# Fitting a nanobody to a dehydratase's helix and loop

A glutamate on a helix near the start of the chain marks this site on a putative pterin-4-alpha-carbinolamine dehydratase from Alphaproteobacteria. The binder is a nanobody (VHH), numbered sequentially along its chain. All structures here are predicted, and every binding outcome is computed from them rather than measured.

Target: MYKKLNLEELLTTLSGWQEVDGREAIYKKITFKDFDEAFKAMIKIAEKAQQMNHHPEWFNVYNKLEITLTTHDAGGVTSYDQELASFIDAVCN

Starting nanobody: QVQLQESGGGLVQAGGSLRLSCAASGNISSIHTIGWYRQAPGKEREFVAAIFRSGRTYYADSVKGRFTISRDNAKNTVYLQMNSLKPEDTAVYYCASNGGEYWGQGTQVTVSS

Structure prediction before any mutation:
Amino acid sequence: MYKKLNLEELLTTLSGWQEVDGREAIYKKITFKDFDEAFKAMIKIAEKAQQMNHHPEWFNVYNKLEITLTTHDAGGVTSYDQELASFIDAVCN
Amino acid sequence: QVQLQESGGGLVQAGGSLRLSCAASGNISSIHTIGWYRQAPGKEREFVAAIFRSGRTYYADSVKGRFTISRDNAKNTVYLQMNSLKPEDTAVYYCASNGGEYWGQGTQVTVSS
């Protein structure tokens, strides 16, 4: 069960994530060395997302990955978004 | 790249006030949040206050009502007005962009009883 979070508070605990104009969501763009590295990261993120049953909104072109996290049922950001964001930072850093 | 420089720290008696400044330079357009954090000896760094690009502010419970964060966009500077200071506020204060992407060097605040 997720816990709804304050967007501003969450953003103070995450490095490099930013607010999304007009949405209760957090966003990050990551540039990898090449497609192979981007795709490897996406595979790891997909596995985690499936384990959590919580999936990102994301877009990939070659070595660039844009990720937006929100919890639609909550109308905002939750502990699920915090957990997935932290995981993404761990595998992409 | 973003550079952050703190100033305004010092020694002050309990109950006194200080105003810290965080001057930003470099890629200013990439900054969506400036926050203040502090670290006392032997303790983990903790969040103090933040101001977002929208102008919204957010404060740790321990400083709410005593500290005020504000921004001067013309000077690319964020201020932390610290009133009613307590010995427990003694720490090195750091400003950081975007939740910790870039950090300043820190400024010492010492509150004597």

That glutamate, target E8, initially forms a salt bridge with binder R56 and meets F52 and Y58, all in CDR2. The binder's framework residues Y37 and F47 engage target T12. In the target's next loop, Q18 meets binder H32, while G16 meets binder N98 and E101.

## Round 1

What happens when T33H puts a histidine in CDR1? Predicted affinity is much higher, and this design becomes the running best.

The threonine has no steady contact, whereas histidine lies against target Q18 and E19 and hydrogen-bonds to E19. Its longer, polar side chain probably helps it reach the loop. The pose also shifts: binder S54 gains a hydrogen bond to target E8, while Y37 and Y58 lose theirs to target T12 and E9.

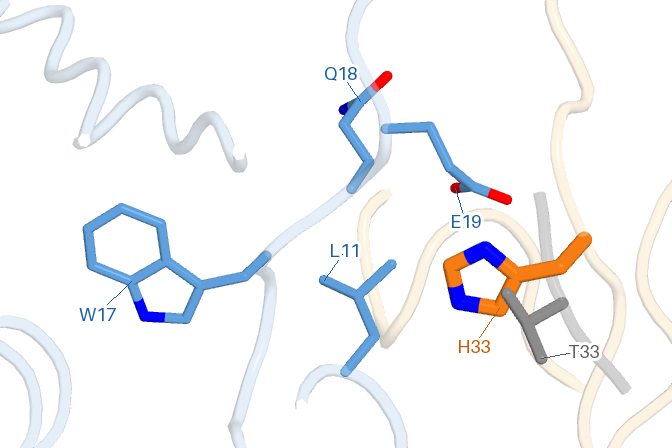
T33H near target L11, W17, Q18 and E19, with the old side chain gray, the new one orange and the target's residues blue. Dashes in these pictures mark polar contacts in a single prediction; the discussion ignores those that don't recur across predictions.

## Round 2

Can lysine stand in for arginine in CDR2, through R56K? Predicted binding is sharply reduced, so R56 stays.

The salt bridge to target E8 dwindles to a glancing contact, and binder S54 loses its hydrogen bond to the same glutamate. Keeping the positive charge apparently does not guarantee the pairing in this setting.

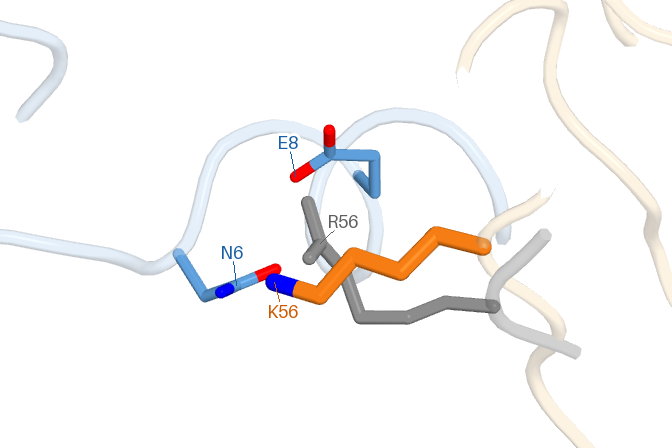
R56K beside target N6 and E8.

## Round 3

How does I34T/S54K/R56K fare, with replacements in both CDR1 and CDR2? The variant is less likely to bind, by the model, and is set aside.

This time K56 does form the salt bridge with target E8. However, K54 gives up the serine's hydrogen bond to E8, and binder H33 loses its bond to target E19. Position 34 makes no steady contact either way. No single replacement can take the blame.

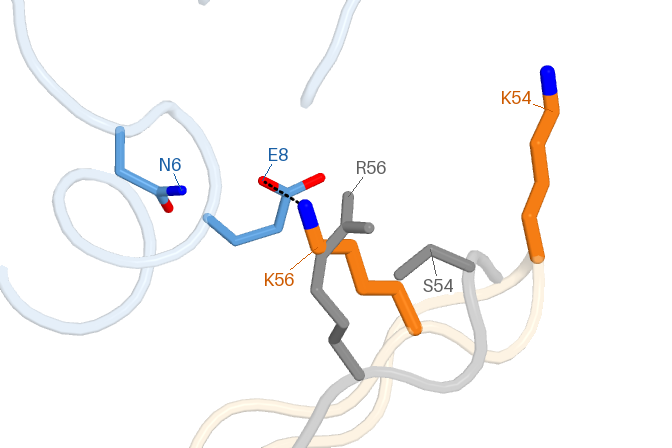
R56K and S54K near target N6 and E8.

## Round 4

What does H32K/R56Y/N98Y do, altering all three CDRs at once? It is computed to be strongly unfavorable, and the running best stands.

In the running best, H32 hydrogen-bonds to target D21, R56 pairs with E8, and N98 hydrogen-bonds to Q18. The variant cannot be placed reliably on the target. Lost charge pairing and added bulk are possible causes that this round cannot separate.

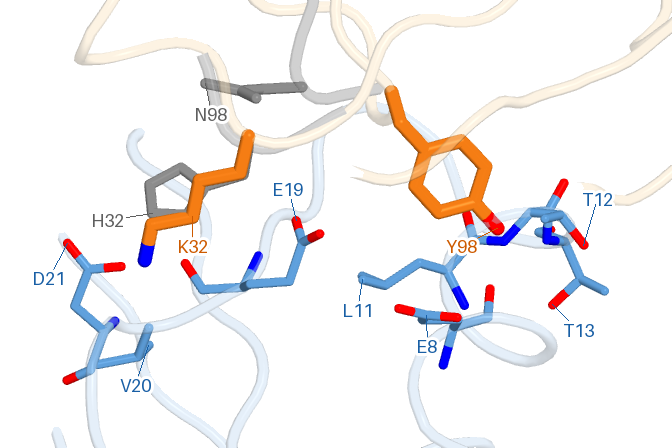
N98Y and H32K laid onto the earlier pose, among target residues including E8, T12, E19 and D21.

## Round 5

What comes of shortening a CDR2 side chain with Y58T? Predicted affinity is lower, so the tyrosine is retained.

Y58 hydrogen-bonds to target E8 and covers E8, E9 and T12, which threonine only grazes. Binder H33 also loses its hydrogen bond to target E19. In this pose, the ring's reach seems useful.

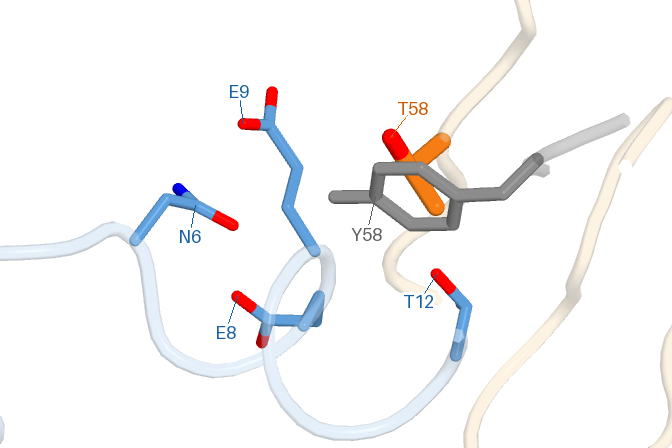
Y58T facing target N6, E8, E9 and T12.

## Round 6

How does I34T/R56K/G100L, which adds a leucine to CDR3, compare? Predicted binding is improved, and all three replacements enter the running best.

Where glycine merely brushes target G16, L100 nestles against T13, L14 and S15 and forms a backbone-to-backbone hydrogen bond with L14. K56 holds the salt bridge to target E8, and T34 has no steady contact.

The pose shifts, restoring binder Y37's bond to the target T12 backbone and Y58's to E9, while H33 loses its bond to E19. This round alone cannot divide the credit.

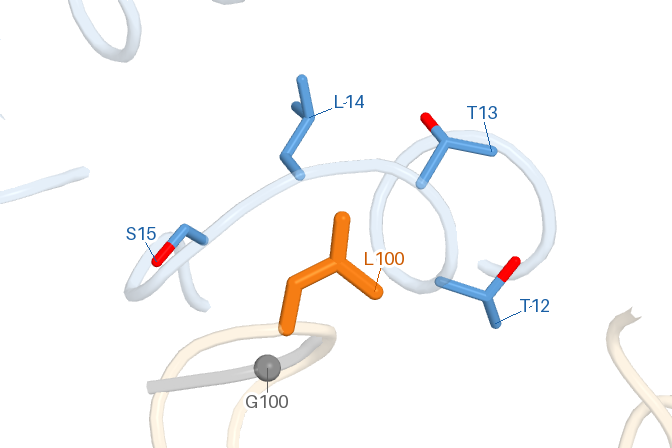
G100L beside target T12, T13, L14 and S15, with the old binder laid onto the new pose.

## Round 7

Does it matter if N98T swaps one small polar CDR3 residue for another? The model finds the variant less likely to bind, and N98 remains.

Both residues make a backbone-to-backbone hydrogen bond with target G16, and threonine also rests against it. The contacts do not explain the decline.

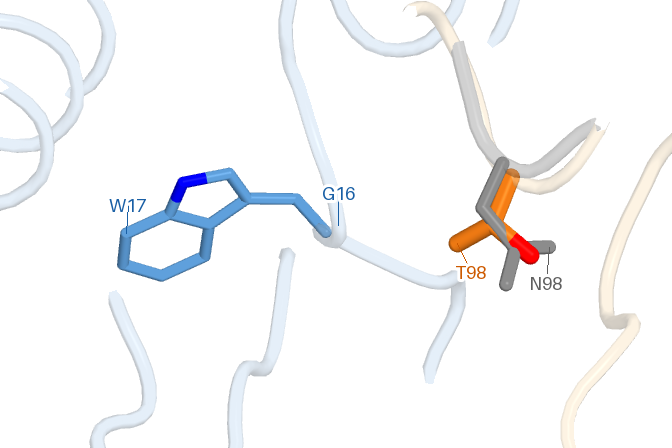
N98T next to target G16 and W17.

## Round 8

What about R53K, another arginine-to-lysine exchange in CDR2? Predicted binding is essentially unchanged, and the running best keeps R53.

Either side chain only skims target E19, so there is probably little to gain or lose from this exchange.

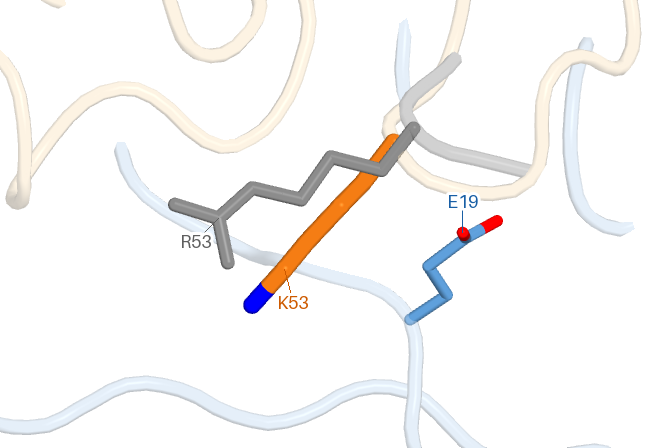
R53K near target E19.

## Round 9

What follows when L100G returns this CDR3 position to glycine? Predicted affinity is far lower, so leucine stays.

The contacts along target T13, L14 and S15 shrink to a faint touch on S15, and the backbone hydrogen bond disappears. Binder H33 also comes away from target L11. This reversal isolates the leucine's contribution: it likely buries surface at the helix's end and steadies the CDR3 backbone.

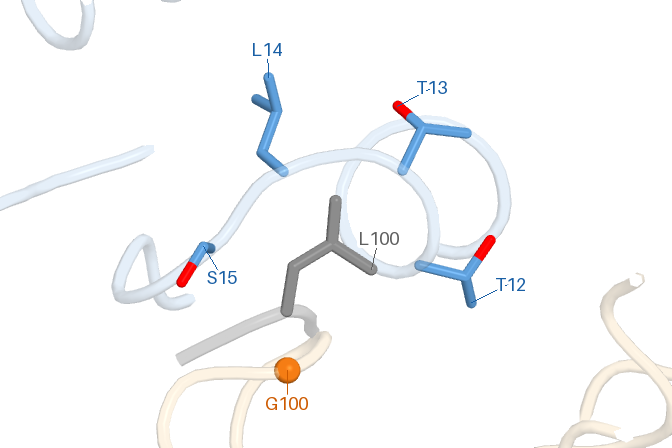
L100G alongside target T12, T13, L14 and S15.

## Round 10

How does the neighboring CDR3 glycine respond to G99Q? The replacement is computed to be highly unfavorable and is dropped.

G99 lightly touches target L11, T12 and L14, but with glutamine the model finds no dependable arrangement. There may be no room for the side chain, or the loop may need glycine's backbone freedom.

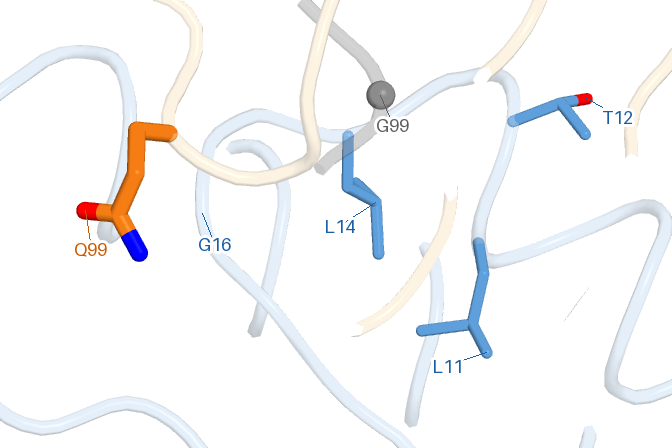
G99Q laid onto the earlier pose, by target L11, T12, L14 and G16.

## Round 11

What is the effect of reworking CDR2 with A50G/F52P/S54H? Predicted binding falls steeply, and none of these is kept.

Beforehand, F52 lies across target E8, L11 and E19, while A50 and S54 only graze target T12 and E19, respectively. Afterward, the binder's placement is uncertain. Trading a broad ring for a backbone-restricting proline is a plausible cause, though the other replacements may contribute.

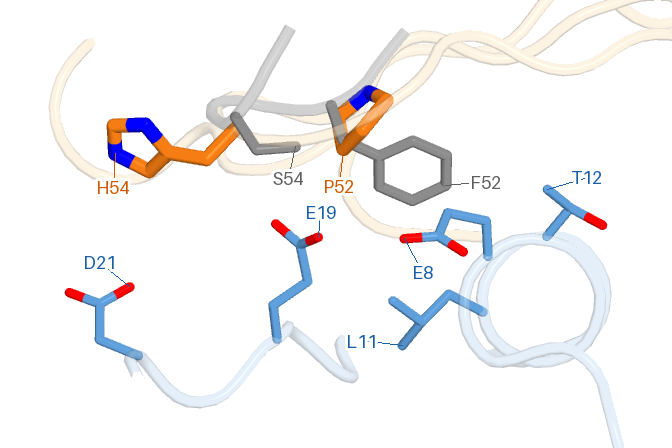
F52P and S54H laid onto the earlier pose, near target E8, L11, T12, E19 and D21.

## Round 12

Where does F52L/G99Q/E101D, spanning CDR2 and CDR3, lead? By the model, binding is far less likely, leaving the running best as it is.

No trustworthy pose emerges. The variant removes F52's ring from beside target L11 and shortens E101, which rests on target G16. Since G99Q has the same effect alone, little can be concluded about either.

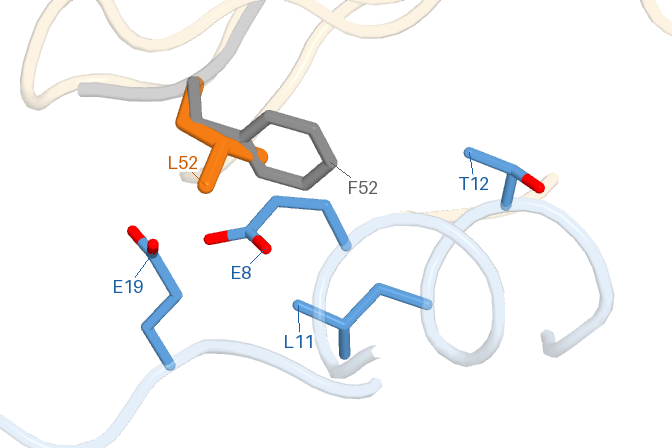
F52L laid onto the earlier pose, facing target E8, L11, T12 and E19.

## Round 13

Can an aromatic ring take the CDR2 lysine's place, as in K56F? Predicted affinity is much lower, and K56 is retained.

Lysine lies along target E8 and pairs with its charge. Phenylalanine cannot form that salt bridge, and the model no longer settles on a pose. This suggests that position 56 needs a positive charge.

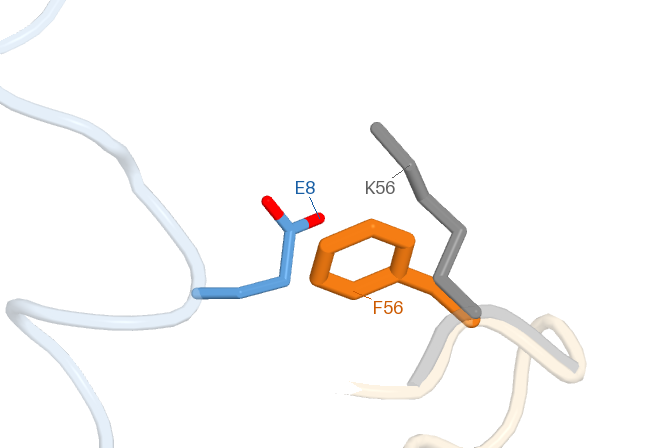
K56F laid onto the earlier pose, opposite target E8.

## Round 14

What if G99N puts a shorter amide than glutamine into CDR3? Predicted binding is greatly reduced, so glycine stays.

Again, the close approach to target L11, T12 and L14 gives way to an uncertain pose. With both amides behaving alike, tight space or backbone geometry probably favors glycine.

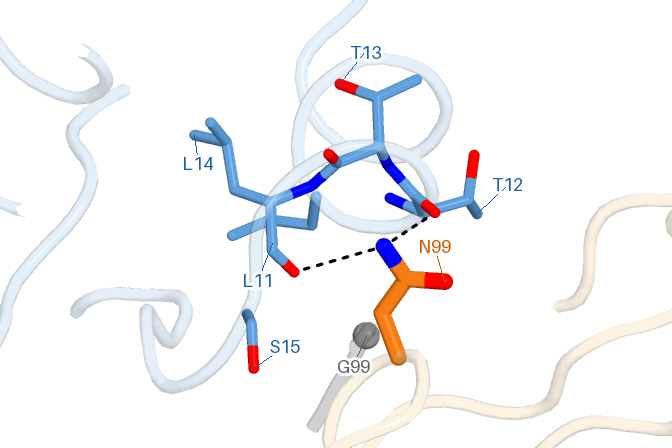
G99N with target L11, T12, T13, L14 and S15.

## Round 15

How does Y58T fare on the present running best? Predicted affinity is higher, and the replacement is carried forward.

Here tyrosine contacts target E8 and E9 and hydrogen-bonds to E9, whereas threonine rests on E8 alone. That loss of contact does not explain the gain. The same replacement is unfavorable in round 5, so its effect appears to depend on the intervening replacements and shifted pose.

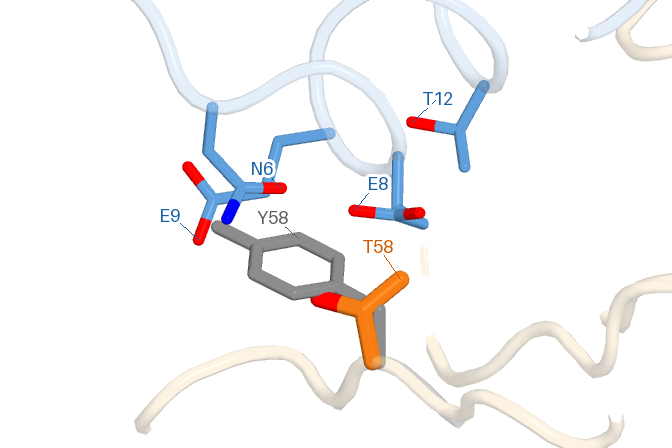
Y58T near target N6, E8, E9 and T12.

## Round 16

What does one added hydroxyl in CDR2 do, with F52Y? It is computed to be very unfavorable, and F52 stays.

Phenylalanine fits among target E8, L11 and E19, but the tyrosine variant has no reliable placement. The hydroxyl may crowd the site or become buried without a partner.

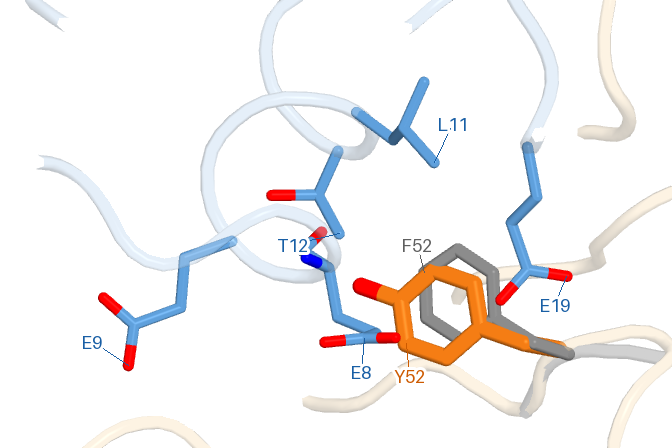
F52Y laid onto the earlier pose, among target E8, E9, L11, T12 and E19.

## What this target wants

The best design overall comes from round 15 and carries T33H/I34T/R56K/Y58T/G100L. Its interface is modelled with confidence, and its predicted affinity is far higher than the starting design's.

Final nanobody: QVQLQESGGGLVQAGGSLRLSCAASGNISSIHHTGWYRQAPGKEREFVAAIFRSGKTTYADSVKGRFTISRDNAKNTVYLQMNSLKPEDTAVYYCASNGLEYWGQGTQVTVSS

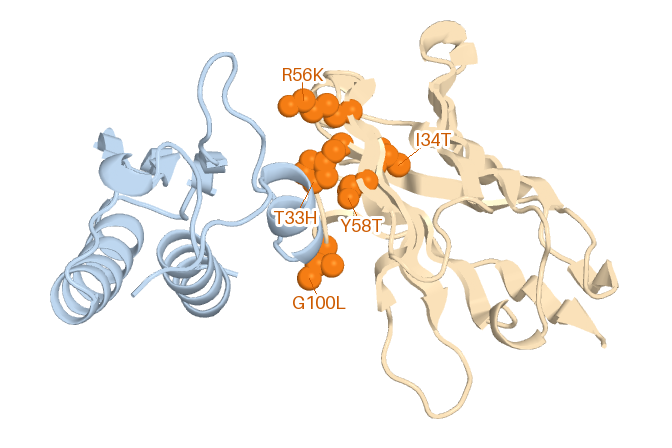
The final complex, with the target pale blue, the binder pale orange and the side chains that differ from the start as orange spheres.

Along the target's helix, the predictions favor a positive charge at binder position 56 that actually pairs with E8, and phenylalanine at 52 against E8, L11 and E19. Histidine is preferred to threonine at binder position 33, where it finally rests on target L11. Framework Y37 and F47 hold target T12, though neither is varied here.

Where the helix turns into the loop, they favor leucine at binder position 100, lying along target T13, L14 and S15, with glycine at 99 and asparagine at 98. Binder N98 and E101 meet target G16, and H32 hydrogen-bonds to Q18.

The model disfavors amides at binder position 99, glycine at 100, tyrosine at 52 and phenylalanine at 56. The choices between arginine and lysine at 56 and between tyrosine and threonine at 58 appear to depend on context, so they are worth testing again whenever the pose shifts.